Client: The target is a methyltransferase type 11 domain-containing protein: MPDKLSVLRECHRVMRPGGRIAGYVIHTPAGLGAADEQRARELGPDHVTGAALPEDLTREAGFSHVVREDVTAQFRATVEAMLRAARRWAAELRAEQGDEQYADGCERGEAKLIGIREGLLLRSLVTAIKR

The starting nanobody, numbered sequentially along its chain, is: EVQLLESGGGLVQPGGSLRLSCAASGRTYSLRGIGWFRQAPGKGREFVATIFIRLGRLYYGDSVKGRFTISRDNSKNTAYLQMNSLRAEDTAVYYCAAGTGGPSSYDLPEKYDYWGQGTQVTVSS

Folding the sequences together gives this model.
Amino acid sequence: MPDKLSVLRECHRVMRPGGRIAGYVIHTPAGLGAADEQRARELGPDHVTGAALPEDLTREAGFSHVVREDVTAQFRATVEAMLRAARRWAAELRAEQGDEQYADGCERGEAKLIGIREGLLLRSLVTAIKR
Amino acid sequence: EVQLLESGGGLVQPGGSLRLSCAASGRTYSLRGIGWFRQAPGKGREFVATIFIRLGRLYYGDSVKGRFTISRDNSKNTAYLQMNSLRAEDTAVYYCAAGTGGPSSYDLPEKYDYWGQGTQVTVSS
């Protein structure tokens, strides 16, 4: 699996000067202890590492004018809405994707809400420019 | 790849207690559940208990419900099985099992990808 920095460096290499990137990323806060970092990986996506903040990786890859916006509140609201919709349309979703996949999707959403509530999961919008 | 290491088995009188431990190591980030099965001589594997990691959901076999308690220590990546009010019929080899399967398949051994070598529990007067 390519690391996040390698991906950002390749994006920088192929972009034209003056080009702009923007991306959403789920990540952990800086400075988590080992137990909290493991808990965050259990609750969030497999790639939610705490090795470096997304804006720091973006700067290290060579981008300039790096801006981070905390969108964790909007992330929470989106997950809550998705769970409400999944429960409202449960019969249709189970018929379409099967009971196991439906249950797993709901569990992953609930886990994200736990991670956000416990301060273990964040979401950021990062924008940057290639000079 | 995950390795499971059980400990805590032994000989105990009826009505006694034992605590089993299962330490998981390796690439444990993909695990969804850690639990226990047991096998008495000449019998198939019987589901005992599982804890699912994300939401902390607990499942118990009917024969042990109310007597056994499964728990987990996140910081040590270790599951525990507290066995109280032990009976002769609890005598078996107890295997730790872990896997990527979800709660809908909690009692199916084929949904567990990793297994320990087992620890003997003997309940005898």
């Amino acid at each position: 699996m390519p690391d996040k920095l390698s991906v950002l460096r390749e994006c920088h290499r192929v972009m034209r000067p003056g080009g702009r990137i923007a991306g959403y990323v789920i990540h952990t806060p800086a400075g988590l202890g080992a137990a909290d970092e493991q808990r965050a990986r259990e609750l969030g996506p497999d790639h939610v590492t705490g090795a470096a903040l997304p804006e720091d990786l973006t700067r290290e890859a060579g981008f300039s004018h790096v801006v981070r916006e905390d969108v964790t509140a909007q992330f929470r609201a989106t997950v809550e809405a998705m769970l409400r919709a999944a429960r409202r349309w449960a019969a249709e979703l189970r018929a379409e994707q099967g009971d196991e996949q439906y249950a797993d999707g709901c569990e992953r959403g609930e886990a994200k809400l736990i991670g956000i509530r416990e301060g273990l999961l964040l979401r950021s919008l990062v924008t940057a420019i290639k000079r | 790849e995950v390795q499971l290491l059980e400990s805590g088995g032994g000989l105990v009188q009826p009505g006694g207690s034992l605590r089993l431990s299962c330490a998981a190591s390796g690439r444990t980030y993909s695990l969804r559940g850690i639990g226990w099965f047991r096998q008495a001589p000449g019998k198939g594997r019987e589901f005992v208990a599982t804890i699912f990691i994300r939401l902390g959901r607990l499942y118990y076999g009917d024969s042990v419900k109310g007597r056994f308690t499964i728990s987990r220590d996140n910081s040590k990546n270790t599951a525990y099985l507290q066995m109280n009010s032990l009976r002769a019929e609890d005598t078996a080899v107890y295997y730790c099992a872990a896997g990527t399967g979800g709660p809908s398949s909690y009692d199916l051994p084929e949904k567990y990808d990793y297994w320990g070598q087992g620890t003997q529990v003997t309940v005898s007067s």

Consultant: All structures and outcomes here come from computation, and none has been measured.

Client: The first trial is R54K/L55F, in the binder's CDR2. Arg54 forms salt bridges with the target's Asp104 and Glu107 and backbone hydrogen bonds with its Arg39 and Glu42, while Leu55 rests against its Glu107 and Glu110. How is binding affected?

Consultant: Very negatively, in the prediction. No reliable bound arrangement emerges, so the new contacts are unknown, and this trial alone cannot separate the two replacements.

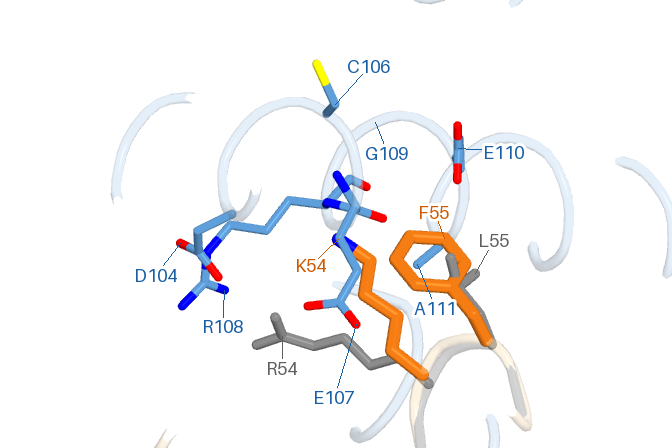
R54K/L55F is overlaid on the parent pose, with old side chains gray, new ones orange and target residues, including Asp104, Glu107 and Glu110, blue. Only one of the repeated predictions is pictured each time, with dashes for its possible hydrogen bonds; only those that persist from model to model count as bonds in the text.

Client: In CDR3, Ser104 only grazes the target's Glu100. True or false: S104G weakens predicted binding.

Consultant: True, and greatly. The nanobody can no longer be placed with confidence. So faint a contact hardly explains this, though glycine may make the loop too flexible.

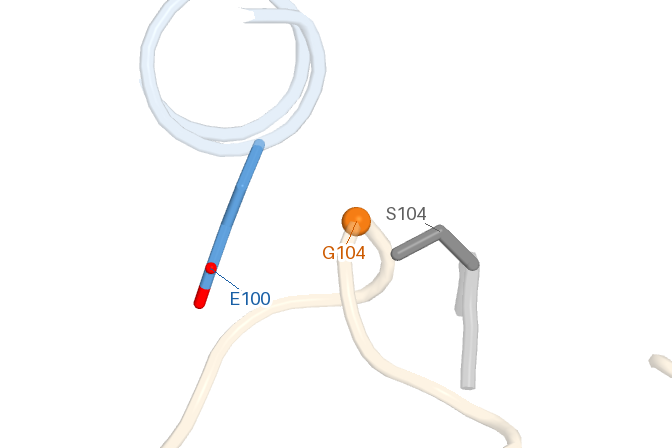
S104G is shown beside the target's Glu100.

Client: Arg32, in CDR1, forms salt bridges with the target's Asp104 and Glu107. What does R32Y do to affinity?

Consultant: It lowers predicted affinity sharply, leaving no dependable pose. Tyrosine is uncharged, and this parent sequence probably needs a positive charge facing those two carboxylates.

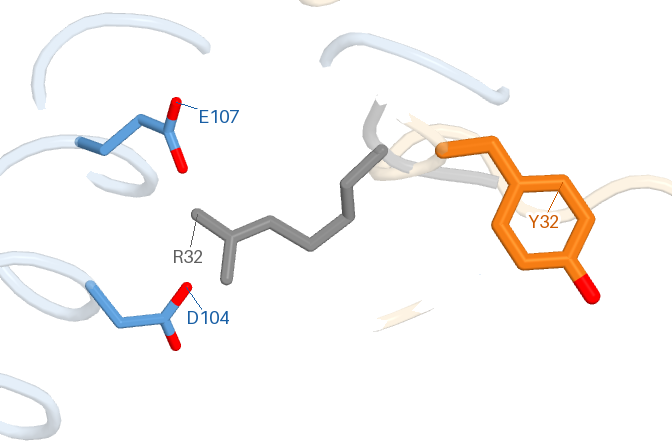
R32Y is overlaid on the parent pose near the target's Asp104 and Glu107.

Client: The binder's Leu55 lies against the target's Glu107 and Glu110. How is binding affected by L55D?

Consultant: Modelled binding is far weaker, with no trustworthy complex. Aspartate likely gives up nonpolar packing along the glutamate side chains while being repelled by their charges.

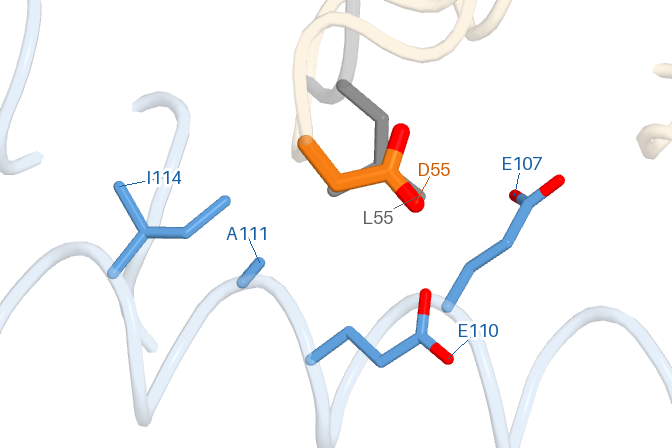
L55D is shown with the target's Glu107, Glu110, Ala111 and Ile114.

Client: Besides its polar contacts, the binder's Arg54 presses against the target's Glu107, Arg108 and Ala111. True or false: R54G makes a weaker binder.

Consultant: True, it is predicted to be much weaker, and its placement is uncertain. Removing the side chain presumably costs both the salt bridges and the packing.

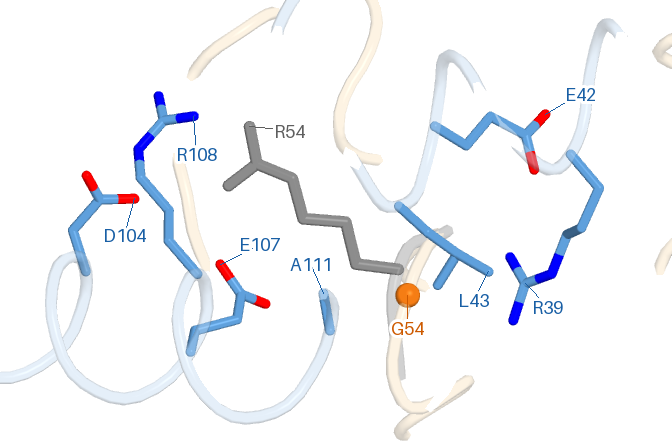
R54G is overlaid on the parent pose among the target's Arg39, Glu42, Asp104 and Glu107.

Client: R32H/S104I replaces the arginine paired with the target's Asp104 and Glu107, and the serine brushing its Glu100. What does that do to affinity?

Consultant: It lowers computed affinity steeply, and no convincing pose remains. Histidine is mostly neutral, so lost charge would fit the R32Y result, but either replacement could be responsible.

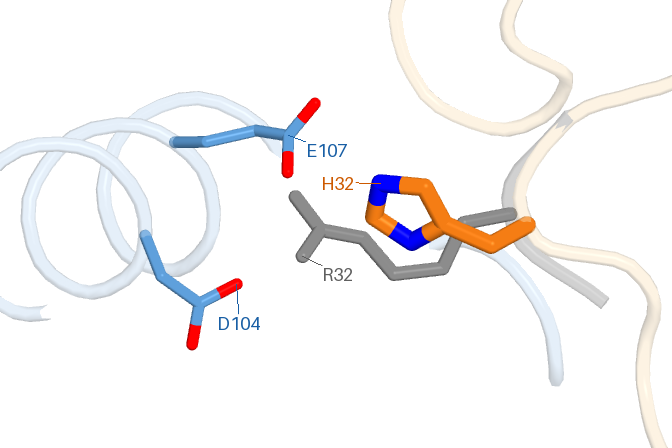
R32H is overlaid on the parent pose beside the target's Asp104 and Glu107.

Client: How is binding affected by R54A, at the binder arginine that reaches the target's Glu42, Asp104 and Glu107?

Consultant: Negatively, by a wide predicted margin, with the complex unresolved. Alanine is less flexible than glycine yet also fares badly, which points to the missing side chain more than to a loosened backbone.

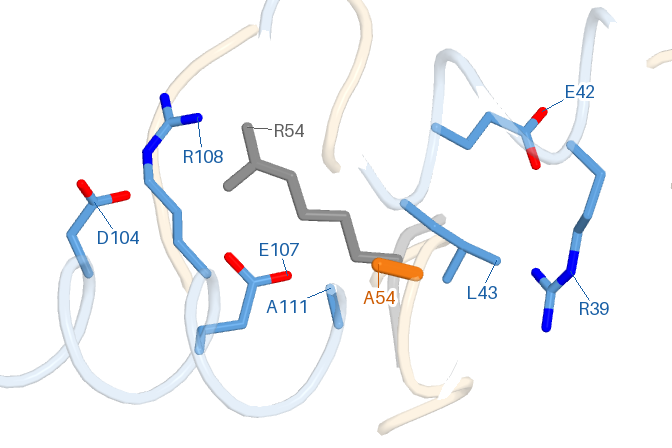
R54A is shown among the target's Arg39, Glu42, Asp104 and Glu107.

Client: R54Y puts a ring where that arginine lies along the target's Glu107, Arg108 and Ala111. True or false: it weakens binding.

Consultant: True, expected binding falls a long way, again without a reliable pose. Bulk apparently cannot substitute for arginine's combination of reach, charge and hydrogen bonding.

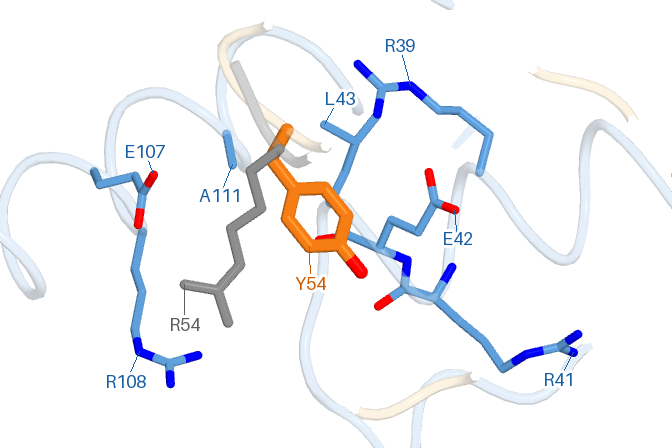
R54Y is overlaid on the parent pose near the target's Glu42, Glu107, Arg108 and Ala111.

Client: The binder's own Asp107, in CDR3, has no lasting contact with the target. What does D107P do to affinity?

Consultant: Nothing meaningful; predicted affinity holds steady. Proline makes no stable contact either, which may explain the tolerance. The parent sequence is still the starting one.

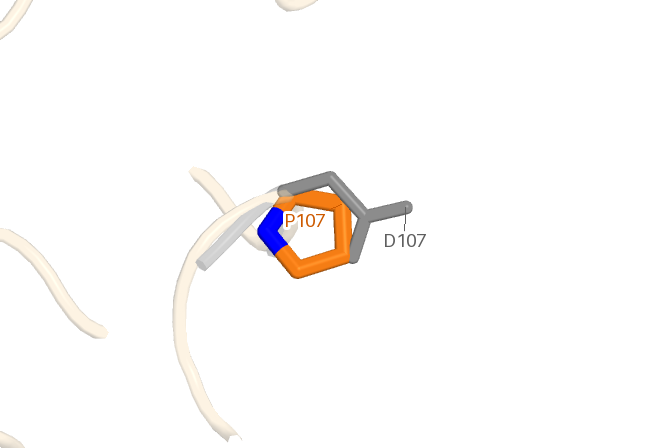
D107P is shown with no target residue close enough to draw.

Client: Arg57, in CDR2, also lacks a consistent partner on the target. How is binding affected by R57K?

Consultant: Positively, according to the prediction, so R57K enters the parent sequence. Lysine keeps the charge and finds no steady partner, so the contacts do not explain the gain.

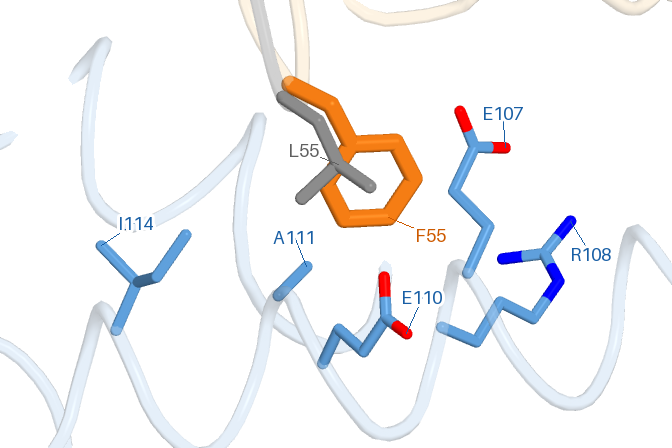
L55F is overlaid on the parent pose near the target's Glu107, Glu110, Ala111 and Ile114.

Client: One trial comes before R57K, still on the starting sequence: L55F alone, at the leucine resting on the target's Glu107 and Glu110. True or false: it weakens binding.

Consultant: True, predicted binding is weaker and the pose uncertain. The rigid ring may fit this helix surface less well than leucine. The loss is smaller than with R54K/L55F, suggesting that lysine at binder position 54 adds harm of its own. Of L55F and R57K, only R57K is carried forward.

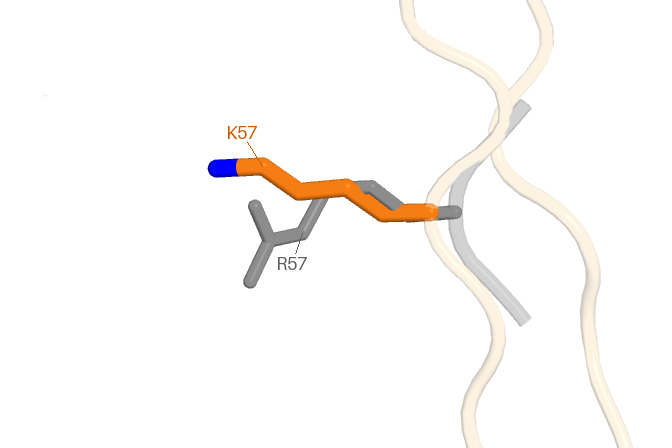
R57K is shown with no target residue within drawing range.

Client: Tyr29, in CDR1, lightly touches the target's Arg41. What does Y29H do to affinity?

Consultant: Computed affinity stays about level, and the parent sequence keeps tyrosine. Histidine holds no steady contact, so that light touch probably contributes little.

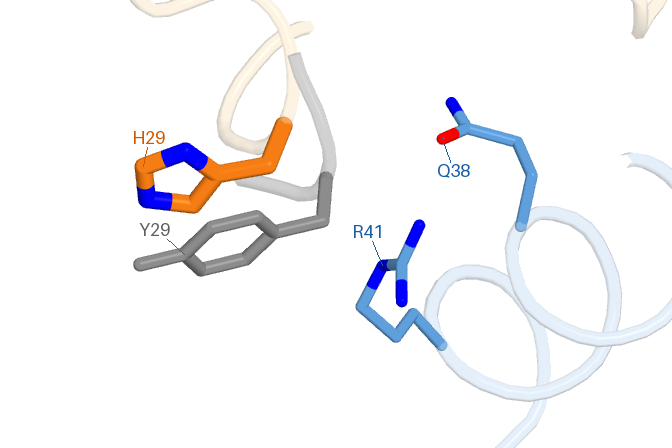
Y29H is shown with the target's Gln38 and Arg41.

Client: Phe52, in CDR2, makes no persistent contact with the target. How is binding affected by F52R?

Consultant: Very positively, in the prediction, and F52R joins the parent sequence. Arg52 forms a salt bridge with the target's Glu107, plausibly turning an idle position into a charge partner.

The surroundings shift too. The binder's Arg32 loses its bridge to Glu107, and its Arg54 loses the bridge to target Asp104 and the packing against target Arg108. In CDR3, Gly102 gains a backbone hydrogen bond to the target's Glu100, and Pro103 settles against its Ala103.

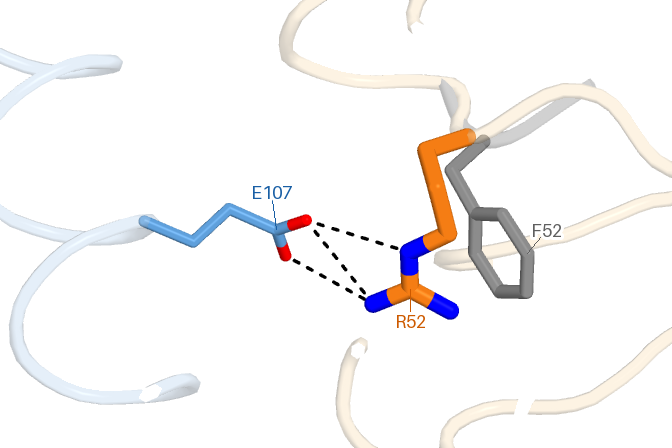
F52R is shown beside the target's Glu107.

Client: Next is L58T/S104L. The binder's Leu58, in CDR2, has no regular contact, while its Ser104 now hydrogen-bonds to the target's Glu100 through both backbone and side chain. True or false: the pair weakens binding.

Consultant: False, modelled binding strengthens, and both replacements are kept. Leu104 retains the backbone bond and nestles against the target's Asp99, Glu100 and Ala103. The binder's Asn74 gains contact with target Arg39, while its Gly102 loses the bond to Glu100. Thr58 has no steady contact, so leucine's added packing is a plausible cause, but neither replacement is tested alone.

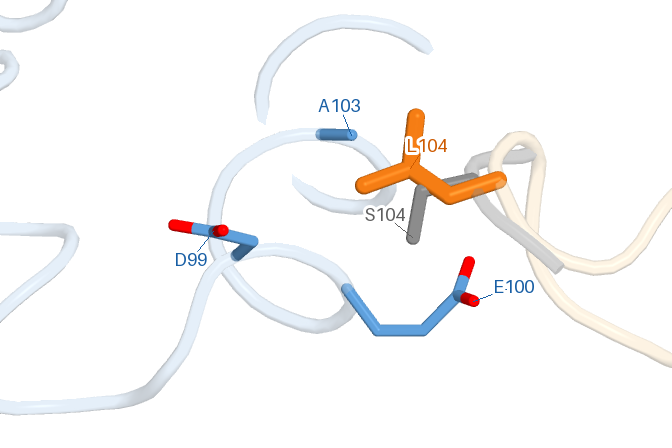
S104L is shown with the target's Asp99, Glu100 and Ala103.

Client: The binder's Arg32 now pairs with the target's Asp46 and sits near the like charge of its Arg108. What does R32N do to affinity?

Consultant: Nothing meaningful is predicted, so arginine stays. Asn32 just skims Arg108, the binder's Arg54 packs against Arg108 again, and its Asn74 leaves target Arg39. Losing an attraction and a repulsion may roughly cancel. With Arg52 now serving Glu107, charge at position 32 probably matters less than it does in the R32Y trial, although the two substitutes also differ in size.

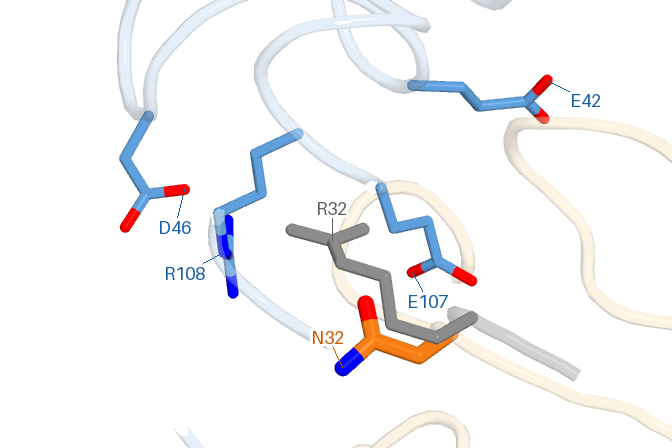
R32N is shown with the target's Glu42, Asp46, Glu107 and Arg108.

Client: Which design is best overall?

Consultant: The one carrying F52R/R57K/L58T/S104L, predicted to bind far better than the start: EVQLLESGGGLVQPGGSLRLSCAASGRTYSLRGIGWFRQAPGKGREFVATIRIRLGKTYYGDSVKGRFTISRDNSKNTAYLQMNSLRAEDTAVYYCAAGTGGPLSYDLPEKYDYWGQGTQVTVSS

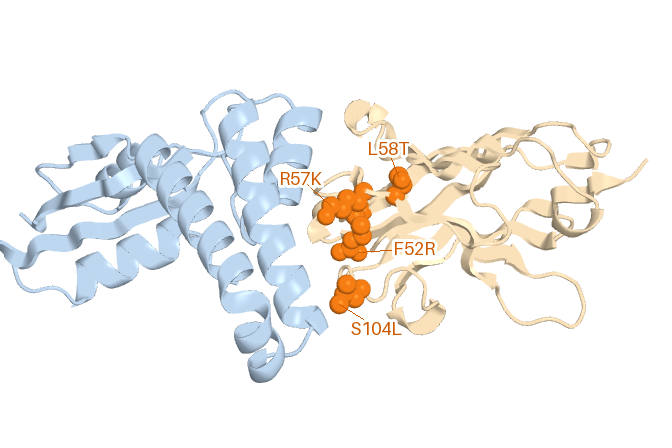
The whole final complex is shown with the target pale blue, the binder pale orange and the side chains of F52R/R57K/L58T/S104L as orange spheres.

Client: What does this target want from a binder?

Consultant: The predictions favor arginines facing its acidic, mostly helical surface. CDR2 is central: Arg52 and Arg54 both pair with the target's Glu107, Ile53 and Arg54 make backbone hydrogen bonds to its Arg39, and Leu55 covers its Glu107, Glu110 and Ala111. Framework Arg72 pairs with target Glu42. In CDR3, Pro103 and Leu104 supply packing around target Ala103, while Leu104 and Ser105 hydrogen-bond to target Glu100. Lys57 and Thr58 are retained without a clear contact role.

On the binder, the predictions argue against replacing Arg54, against aspartate or phenylalanine at 55, and against glycine at 104. They also favor keeping arginine at 32, at least when Arg52 is absent.